Q: The target is the SSCRP protein from Clavicipitaceae: MLAIRMLASVAALATATHALTIRNAHVADFRLYGEQGCFADNQGIWTVISEDFAPNECKGLNGYVPRSIRNQDTNPGCTLSFYTDEACSTAGKRDCAPGQCCDSAQGWKAWSMVC

The starting binder is an antibody Fv, numbered sequentially along each chain: VH: QVQLVQSGAEVKKPGSSVKVSCKASGYTFTNYDLHWVRQAPGQGLEWIGYIDPESGKAEYNQKFKDKATITADESTNTAYMELSSLRSEDTAVYYCARETPNFGYWGQGTLVTVSS VL: DIQMTQSPSTLSASVGDRVTITCSASSSIEHLHWYQQKPGKAPKLLIYTVSFLQSGVPARFSGSGSGTEFTLTISSLQPDDFATYYCHQNFFYPVTFGQGTKVEVK

Predicted complex (target, then binder):
Amino acid sequence: MLAIRMLASVAALATATHALTIRNAHVADFRLYGEQGCFADNQGIWTVISEDFAPNECKGLNGYVPRSIRNQDTNPGCTLSFYTDEACSTAGKRDCAPGQCCDSAQGWKAWSMVC
Amino acid sequence: QVQLVQSGAEVKKPGSSVKVSCKASGYTFTNYDLHWVRQAPGQGLEWIGYIDPESGKAEYNQKFKDKATITADESTNTAYMELSSLRSEDTAVYYCARETPNFGYWGQGTLVTVSS
Amino acid sequence: DIQMTQSPSTLSASVGDRVTITCSASSSIEHLHWYQQKPGKAPKLLIYTVSFLQSGVPARFSGSGSGTEFTLTISSLQPDDFATYYCHQNFFYPVTFGQGTKVEVK
């Protein structure tokens, strides 16, 4: 149901001379629904981790076409966006704020993240 | 400062009903689903159901479908759970919790005691 | 419905022990959370989404797992850690909890 999430080990910050980049840091969660209004046809939760994306990279939904998505959380300073096509065309782009239910009558087909 | 503050403890007789409140503050009430969970004395956690405060739609655990009614009032940022036809087995602490998607914020719990 | 089964139901341990609690789901999920509960208190979130440590939770707590099998580990048990622990899935509805694991003083 959910997209495959790569779970690499979290590296703690190292010594004062080196800082470890935390991989797989949690970034966002969103719940997918098959109908508008973020209630009916719960299709599970998609978790976004830091290794899942480059800034504004167009990411698929593994063939799911949810007609609504609830942004359950998104880290401060990050923007989660959804698209009505698989190419992430700006015409079908919608930014989805934390807590917001984001409807698409034709369904969402892709997402992107920028932090 | 997300807070969920519940109404006080209740002592009820079998066959009566009770309405527990959960007042939310520190966030936009309609943005997050609000769940009800019970815990009988010495027992585990049991999910009752939830409400989407934006739409007012509620969904229930099948076990509680004929026992509980969950509602929300946007104007007061308050969710309610009414329990009907109370029996001694309904004696429990009842919690509200906000989904994000984890339950990071819980009410303090409301003890409902049902005794003859 | 997804049933969550915790093991063990009760665990006796001493301060300093490594404690492992398991949670088995009846079908595959990717979203599972762990809570600590002390008597008379609401549950407290420890680990969300399998492995992410909630803010303010000591680093001795960790979570791992995938599919149907998940673990909560306390690397060196402290006096404050004697409590009951619950796993929780809300990936699909109905929401379900494990039956709980009570960690007691040996």

Where does it sit?

A: On strands bearing target Arg31, Ile45 and Arg70, flanked by loops bearing His26 and Phe39. Binder residues are marked VH or VL; the rest are the target's. All structures and outcomes here are computed, with no confirmation by experiment.

Q: What does VL Phe92→Leu do in CDR-L3?

A: It is predicted to impair binding severely. The ring lies against target Met1, and the variant has no reliable pose, so the cause is uncertain.

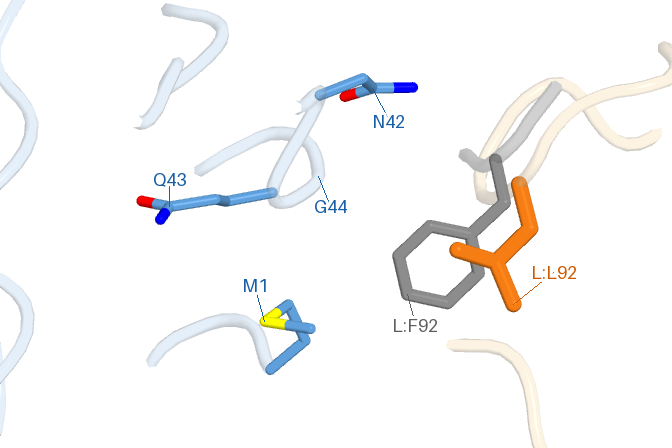
VL Phe92→Leu overlaid on the earlier pose near Met1 and Gln43, with the old side chain gray, the new orange and target residues blue. Dashes in these pictures mark polar contacts in a single prediction; some don't hold up in repeat predictions, and the text doesn't count them.

Q: And VH Tyr32→Arg in CDR-H1?

A: It ranks far lower. Tyrosine rests on Gly99, whereas the arginine variant cannot be placed with confidence. A flat ring may cover glycine better than a flexible, charged chain does.

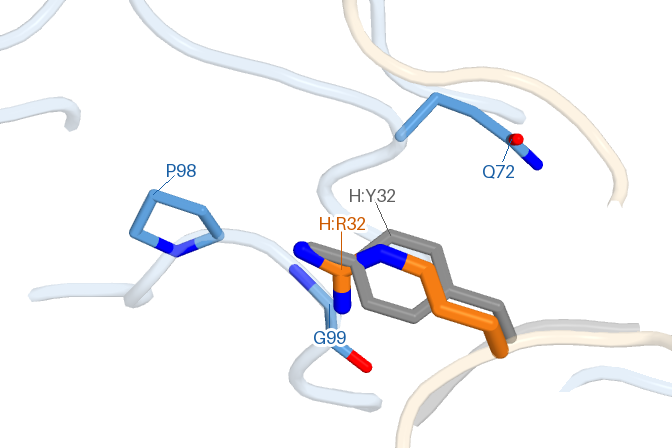
VH Tyr32→Arg on the earlier pose, near target Pro98 and Gly99.

Q: What about pairing VL Phe92→Leu with VL Gln54→Glu in CDR-L2?

A: This is a much poorer predicted binder, with no settled pose. VL Gln54 has no consistent target contact, and adding a charge there fails to rescue the leucine.

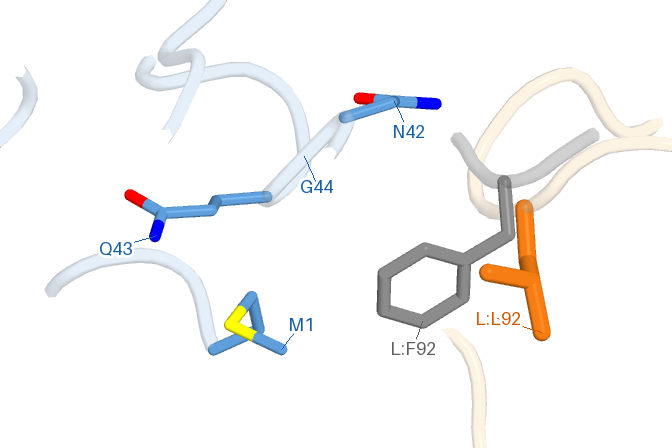
VL Phe92→Leu on the earlier pose, near target Met1 and Gly44.

Q: How do VH Asn31→Tyr in CDR-H1 and VL Phe91→Leu in CDR-L3 fare?

A: The modelled interface improves, and this becomes the working design. VH Tyr31 still touches Gly99, though a backbone hydrogen bond to Arg70 goes. VL Leu91 keeps the backbone bonds to Arg31 and Asn42 and the Gly44 contact, and adds Ile45. Next door, VL Phe92 now meets Gln43 and Gly44. Leucine may seat the loop better against hydrophobic Ile45, but neither substitution can be credited alone.

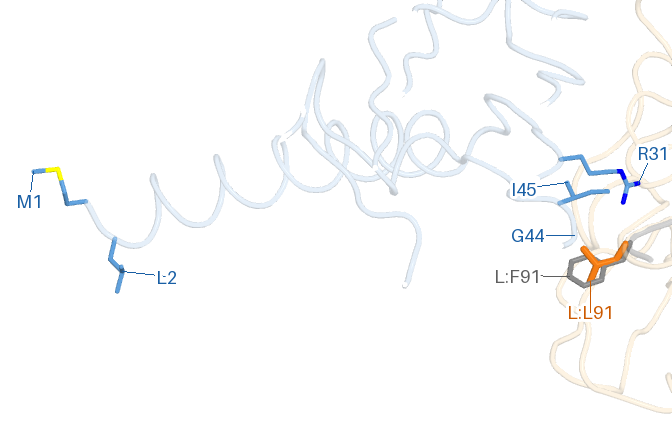
VL Phe91→Leu with target Arg31, Gly44 and Ile45.

Q: Suppose the reversal VH Tyr31→Asn comes with VL Tyr93→Phe in CDR-L3?

A: By the model, that variant is much less likely to bind. The VH tyrosine touches Gly99 and the VL tyrosine Arg31 and Asn42; without them, placement is unreliable. The VL hydroxyl may suit those polar neighbours, though its effect is not isolated.

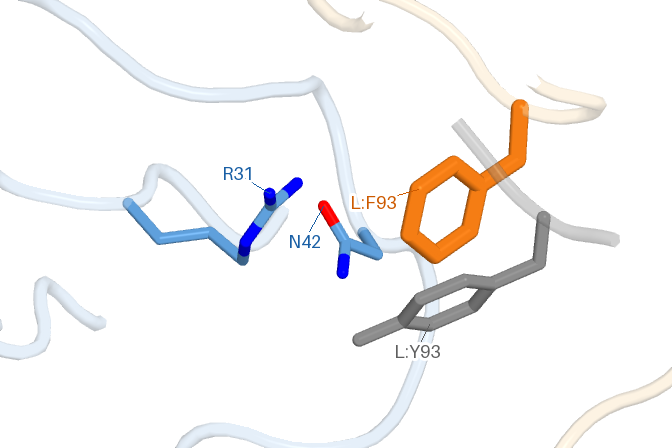
VL Tyr93→Phe with target Arg31 and Asn42.

Q: What follows from VL Phe52→His in CDR-L2?

A: The modelled interface deteriorates sharply. Phenylalanine spans Asn24, Ala25, His26 and Ile49, while histidine instead hydrogen-bonds to Glu51. The binder shifts, losing contacts with Thr47, Asn42 and Gln43. A polar bond seems a poor replacement for broad nonpolar packing here.

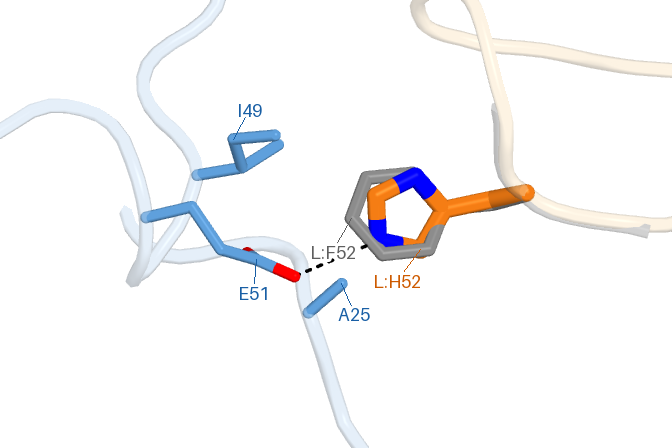
VL Phe52→His near target Ala25, Ile49 and Glu51, with the old binder overlaid on the new pose.

Q: And VH Pro101→Val in CDR-H3 with VL Asn90→Leu in CDR-L3?

A: The pair ranks far below the working design. Valine retains proline's contacts with Asp29 and Ile45 but not Gln72, and leucine preserves the backbone bond to Arg31. VH Thr100 gains a backbone bond to Gln72, while VL Thr49 leaves Thr47. Proline's rigidity or asparagine's polarity may help shape these loops.

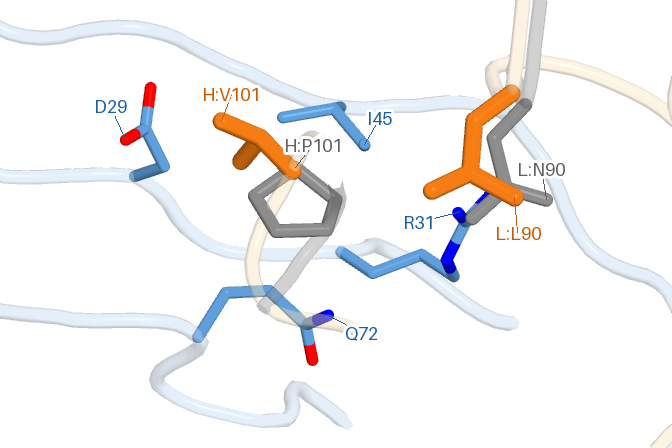
VH Pro101→Val and VL Asn90→Leu with target Asp29, Arg31, Ile45 and Gln72.

Q: What about VL His31→Leu in CDR-L1 with the framework substitution VL Tyr48→Ser?

A: Predicted binding suffers greatly. Leucine still reaches Ile45 but loses histidine's packing and hydrogen bond with Thr47. Serine, probably too short, gives up tyrosine's contact with His26. Either loss could matter.

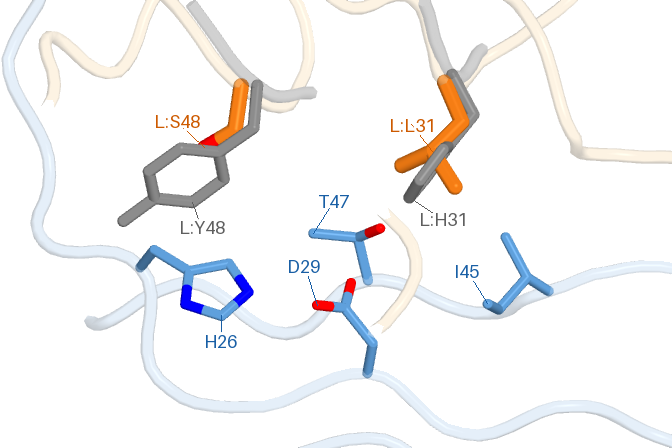
VL His31→Leu and VL Tyr48→Ser with target His26, Ile45 and Thr47.

Q: What does VL Phe92→Leu do on the present working design?

A: It gives a better predicted binder and is carried forward. Phenylalanine presses against Gln43 and Gly44, whereas leucine only grazes them and Asn42, so contacts do not explain the gain. Since the same substitution ranks far lower on the starting design, its effect apparently depends on neighbouring VL Leu91, on VH Tyr31, or on both.

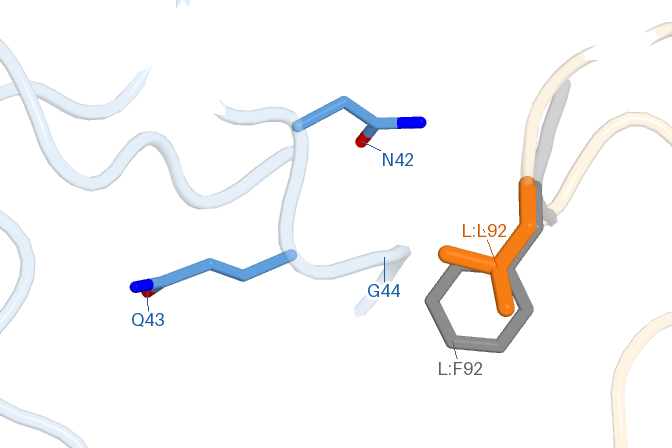
VL Phe92→Leu with target Asn42, Gln43 and Gly44.

Q: How about VH Asp52→Asn in CDR-H2 with VL Leu91→Pro?

A: That ranks much lower, with no dependable pose. Asparagine lacks the charge for aspartate's salt bridge to Arg70. Proline removes a backbone NH and constrains a position whose backbone bonds to Arg31 and Asn42. Both are plausible causes.

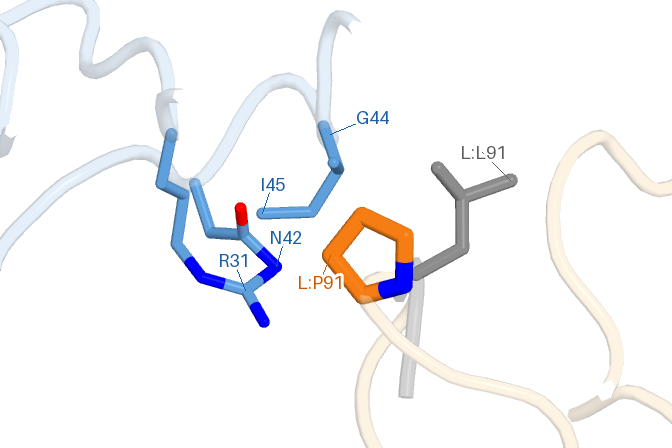
VL Leu91→Pro on the earlier pose, near target Arg31 and Asn42.

Q: And VH Tyr50→Asp in CDR-H2?

A: It is predicted to impair binding heavily. Tyrosine lies against Phe39, and with aspartate no clear pose emerges. A short, charged group is presumably a poor partner for that nonpolar ring.

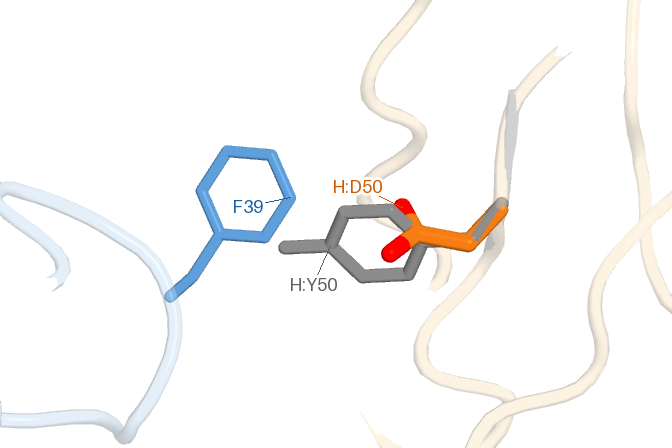
VH Tyr50→Asp on the earlier pose, near target Phe39.

Q: What happens with VL Tyr48→Trp and VL Tyr93→Leu?

A: The model finds binding far less likely. These tyrosines meet His26 and Asn42 respectively, and the variant's contacts are uncertain. Tryptophan may be too bulky, or leucine may suit polar Asn42 poorly.

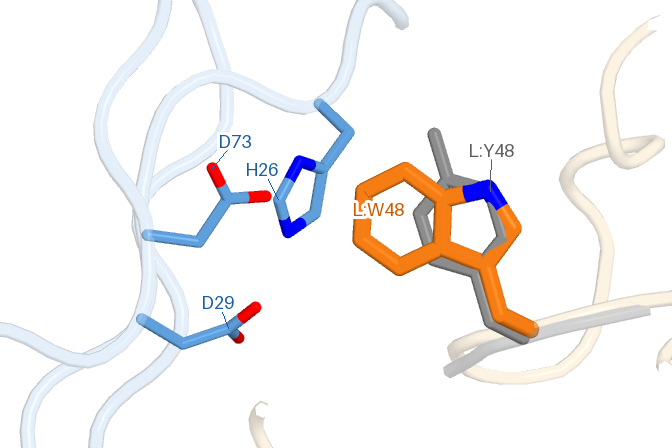
VL Tyr48→Trp on the earlier pose, near target His26 and Asp29.

Q: And VH Pro101→Tyr with VL Asn90→Trp?

A: This is a far poorer predicted binder, lacking a trustworthy pose. Proline nestles among Asp29, Ile45 and Gln72, and asparagine's backbone bonds to Arg31. Large rings may overcrowd either position.

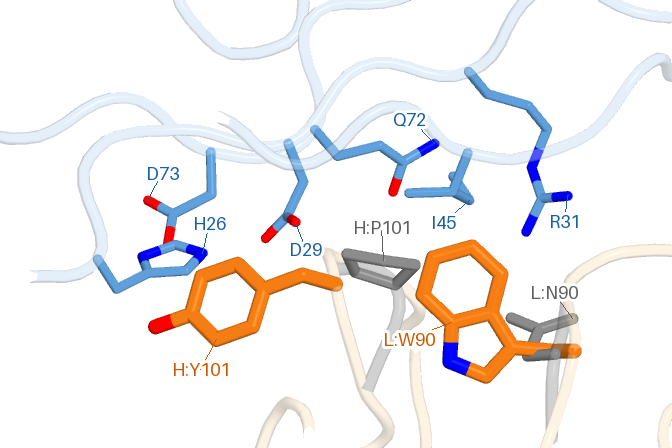
VH Pro101→Tyr and VL Asn90→Trp on the earlier pose, near target Asp29, Arg31 and Ile45.

Q: What does VH Lys57→Ala do in CDR-H2?

A: The modelled interface deteriorates greatly. Alanine still touches Phe39, as lysine does, but VH Glu99 loses Gln72 and VL Leu91 loses Ile45. The long side chain may help position the whole binder, though the local contact does not show how.

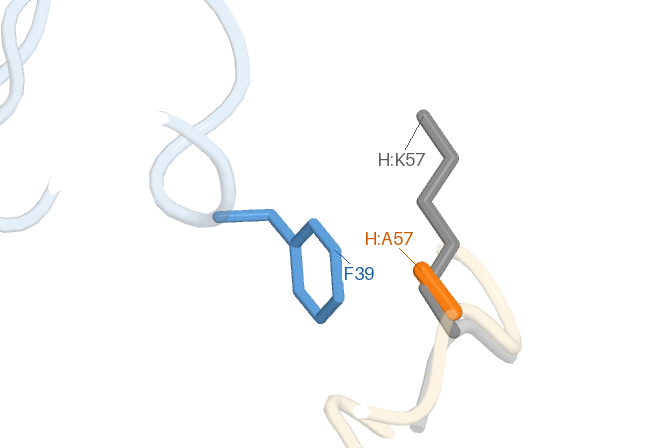
VH Lys57→Ala with target Phe39.

Q: And VH Thr100→His in CDR-H3 with VL Phe52→Leu?

A: The variant ranks far lower and cannot be placed reliably. Threonine only brushes Asp29, Gln72 and Asp73, so histidine might crowd them. Leucine might cover Ala25, His26 and Ile49 less fully than phenylalanine does. The effects cannot be separated.

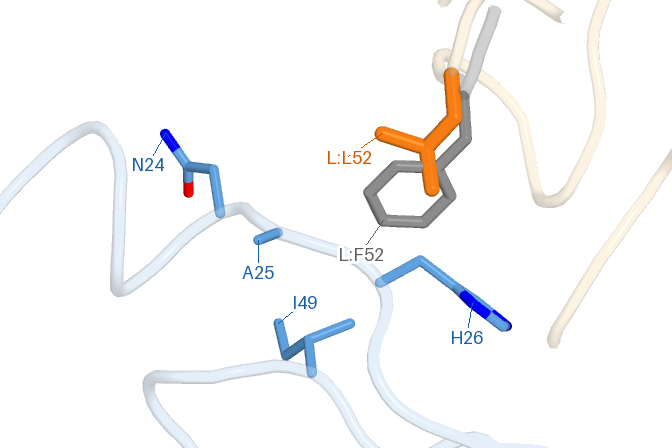
VL Phe52→Leu on the earlier pose, near target Ala25, His26 and Ile49.

Q: Which design is best overall?

A: The one carrying VH Asn31→Tyr, VL Phe91→Leu and VL Phe92→Leu. It ranks far above the start, with a confidently predicted interface: VH: QVQLVQSGAEVKKPGSSVKVSCKASGYTFTYYDLHWVRQAPGQGLEWIGYIDPESGKAEYNQKFKDKATITADESTNTAYMELSSLRSEDTAVYYCARETPNFGYWGQGTLVTVSS VL: DIQMTQSPSTLSASVGDRVTITCSASSSIEHLHWYQQKPGKAPKLLIYTVSFLQSGVPARFSGSGSGTEFTLTISSLQPDDFATYYCHQNLLYPVTFGQGTKVEVK

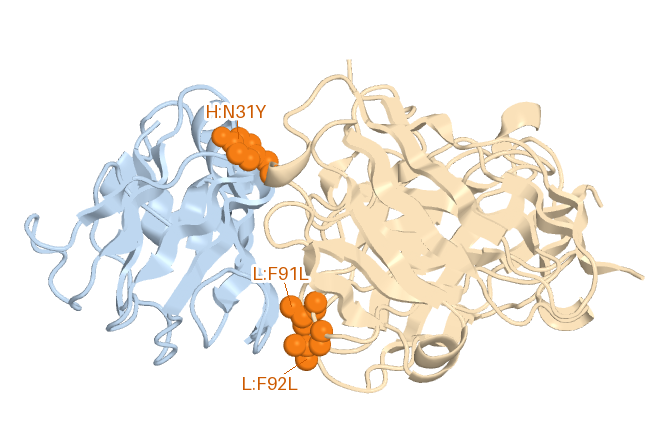
The final complex, with the target pale blue, the binder pale orange and side chains that differ from the start as orange spheres.

Q: What does this target want from a binder?

A: The predictions favor acids facing its arginines: VH Asp52 and VH Glu54 at Arg70, and VH Glu99 at Arg31. They favor aromatic packing, with VH Tyr32 on Gly99, VH Tyr50 on Phe39 beside the long VH Lys57, and VL Phe52 across His26 and Ile49. In CDR-L3, the preferred design makes backbone bonds through VL Asn90 and VL Leu91, and VL Leu92 helps once VL Leu91 and VH Tyr31 are present.

Paired substitutions suggest, less firmly, keeping compact VH Pro101, polar VL His31 and aromatic VL Tyr48 and VL Tyr93. The model disfavors trading the packing rings for charged or more polar groups, shortening VH Lys57, and putting bulky rings at VH 101 and VL 90 together.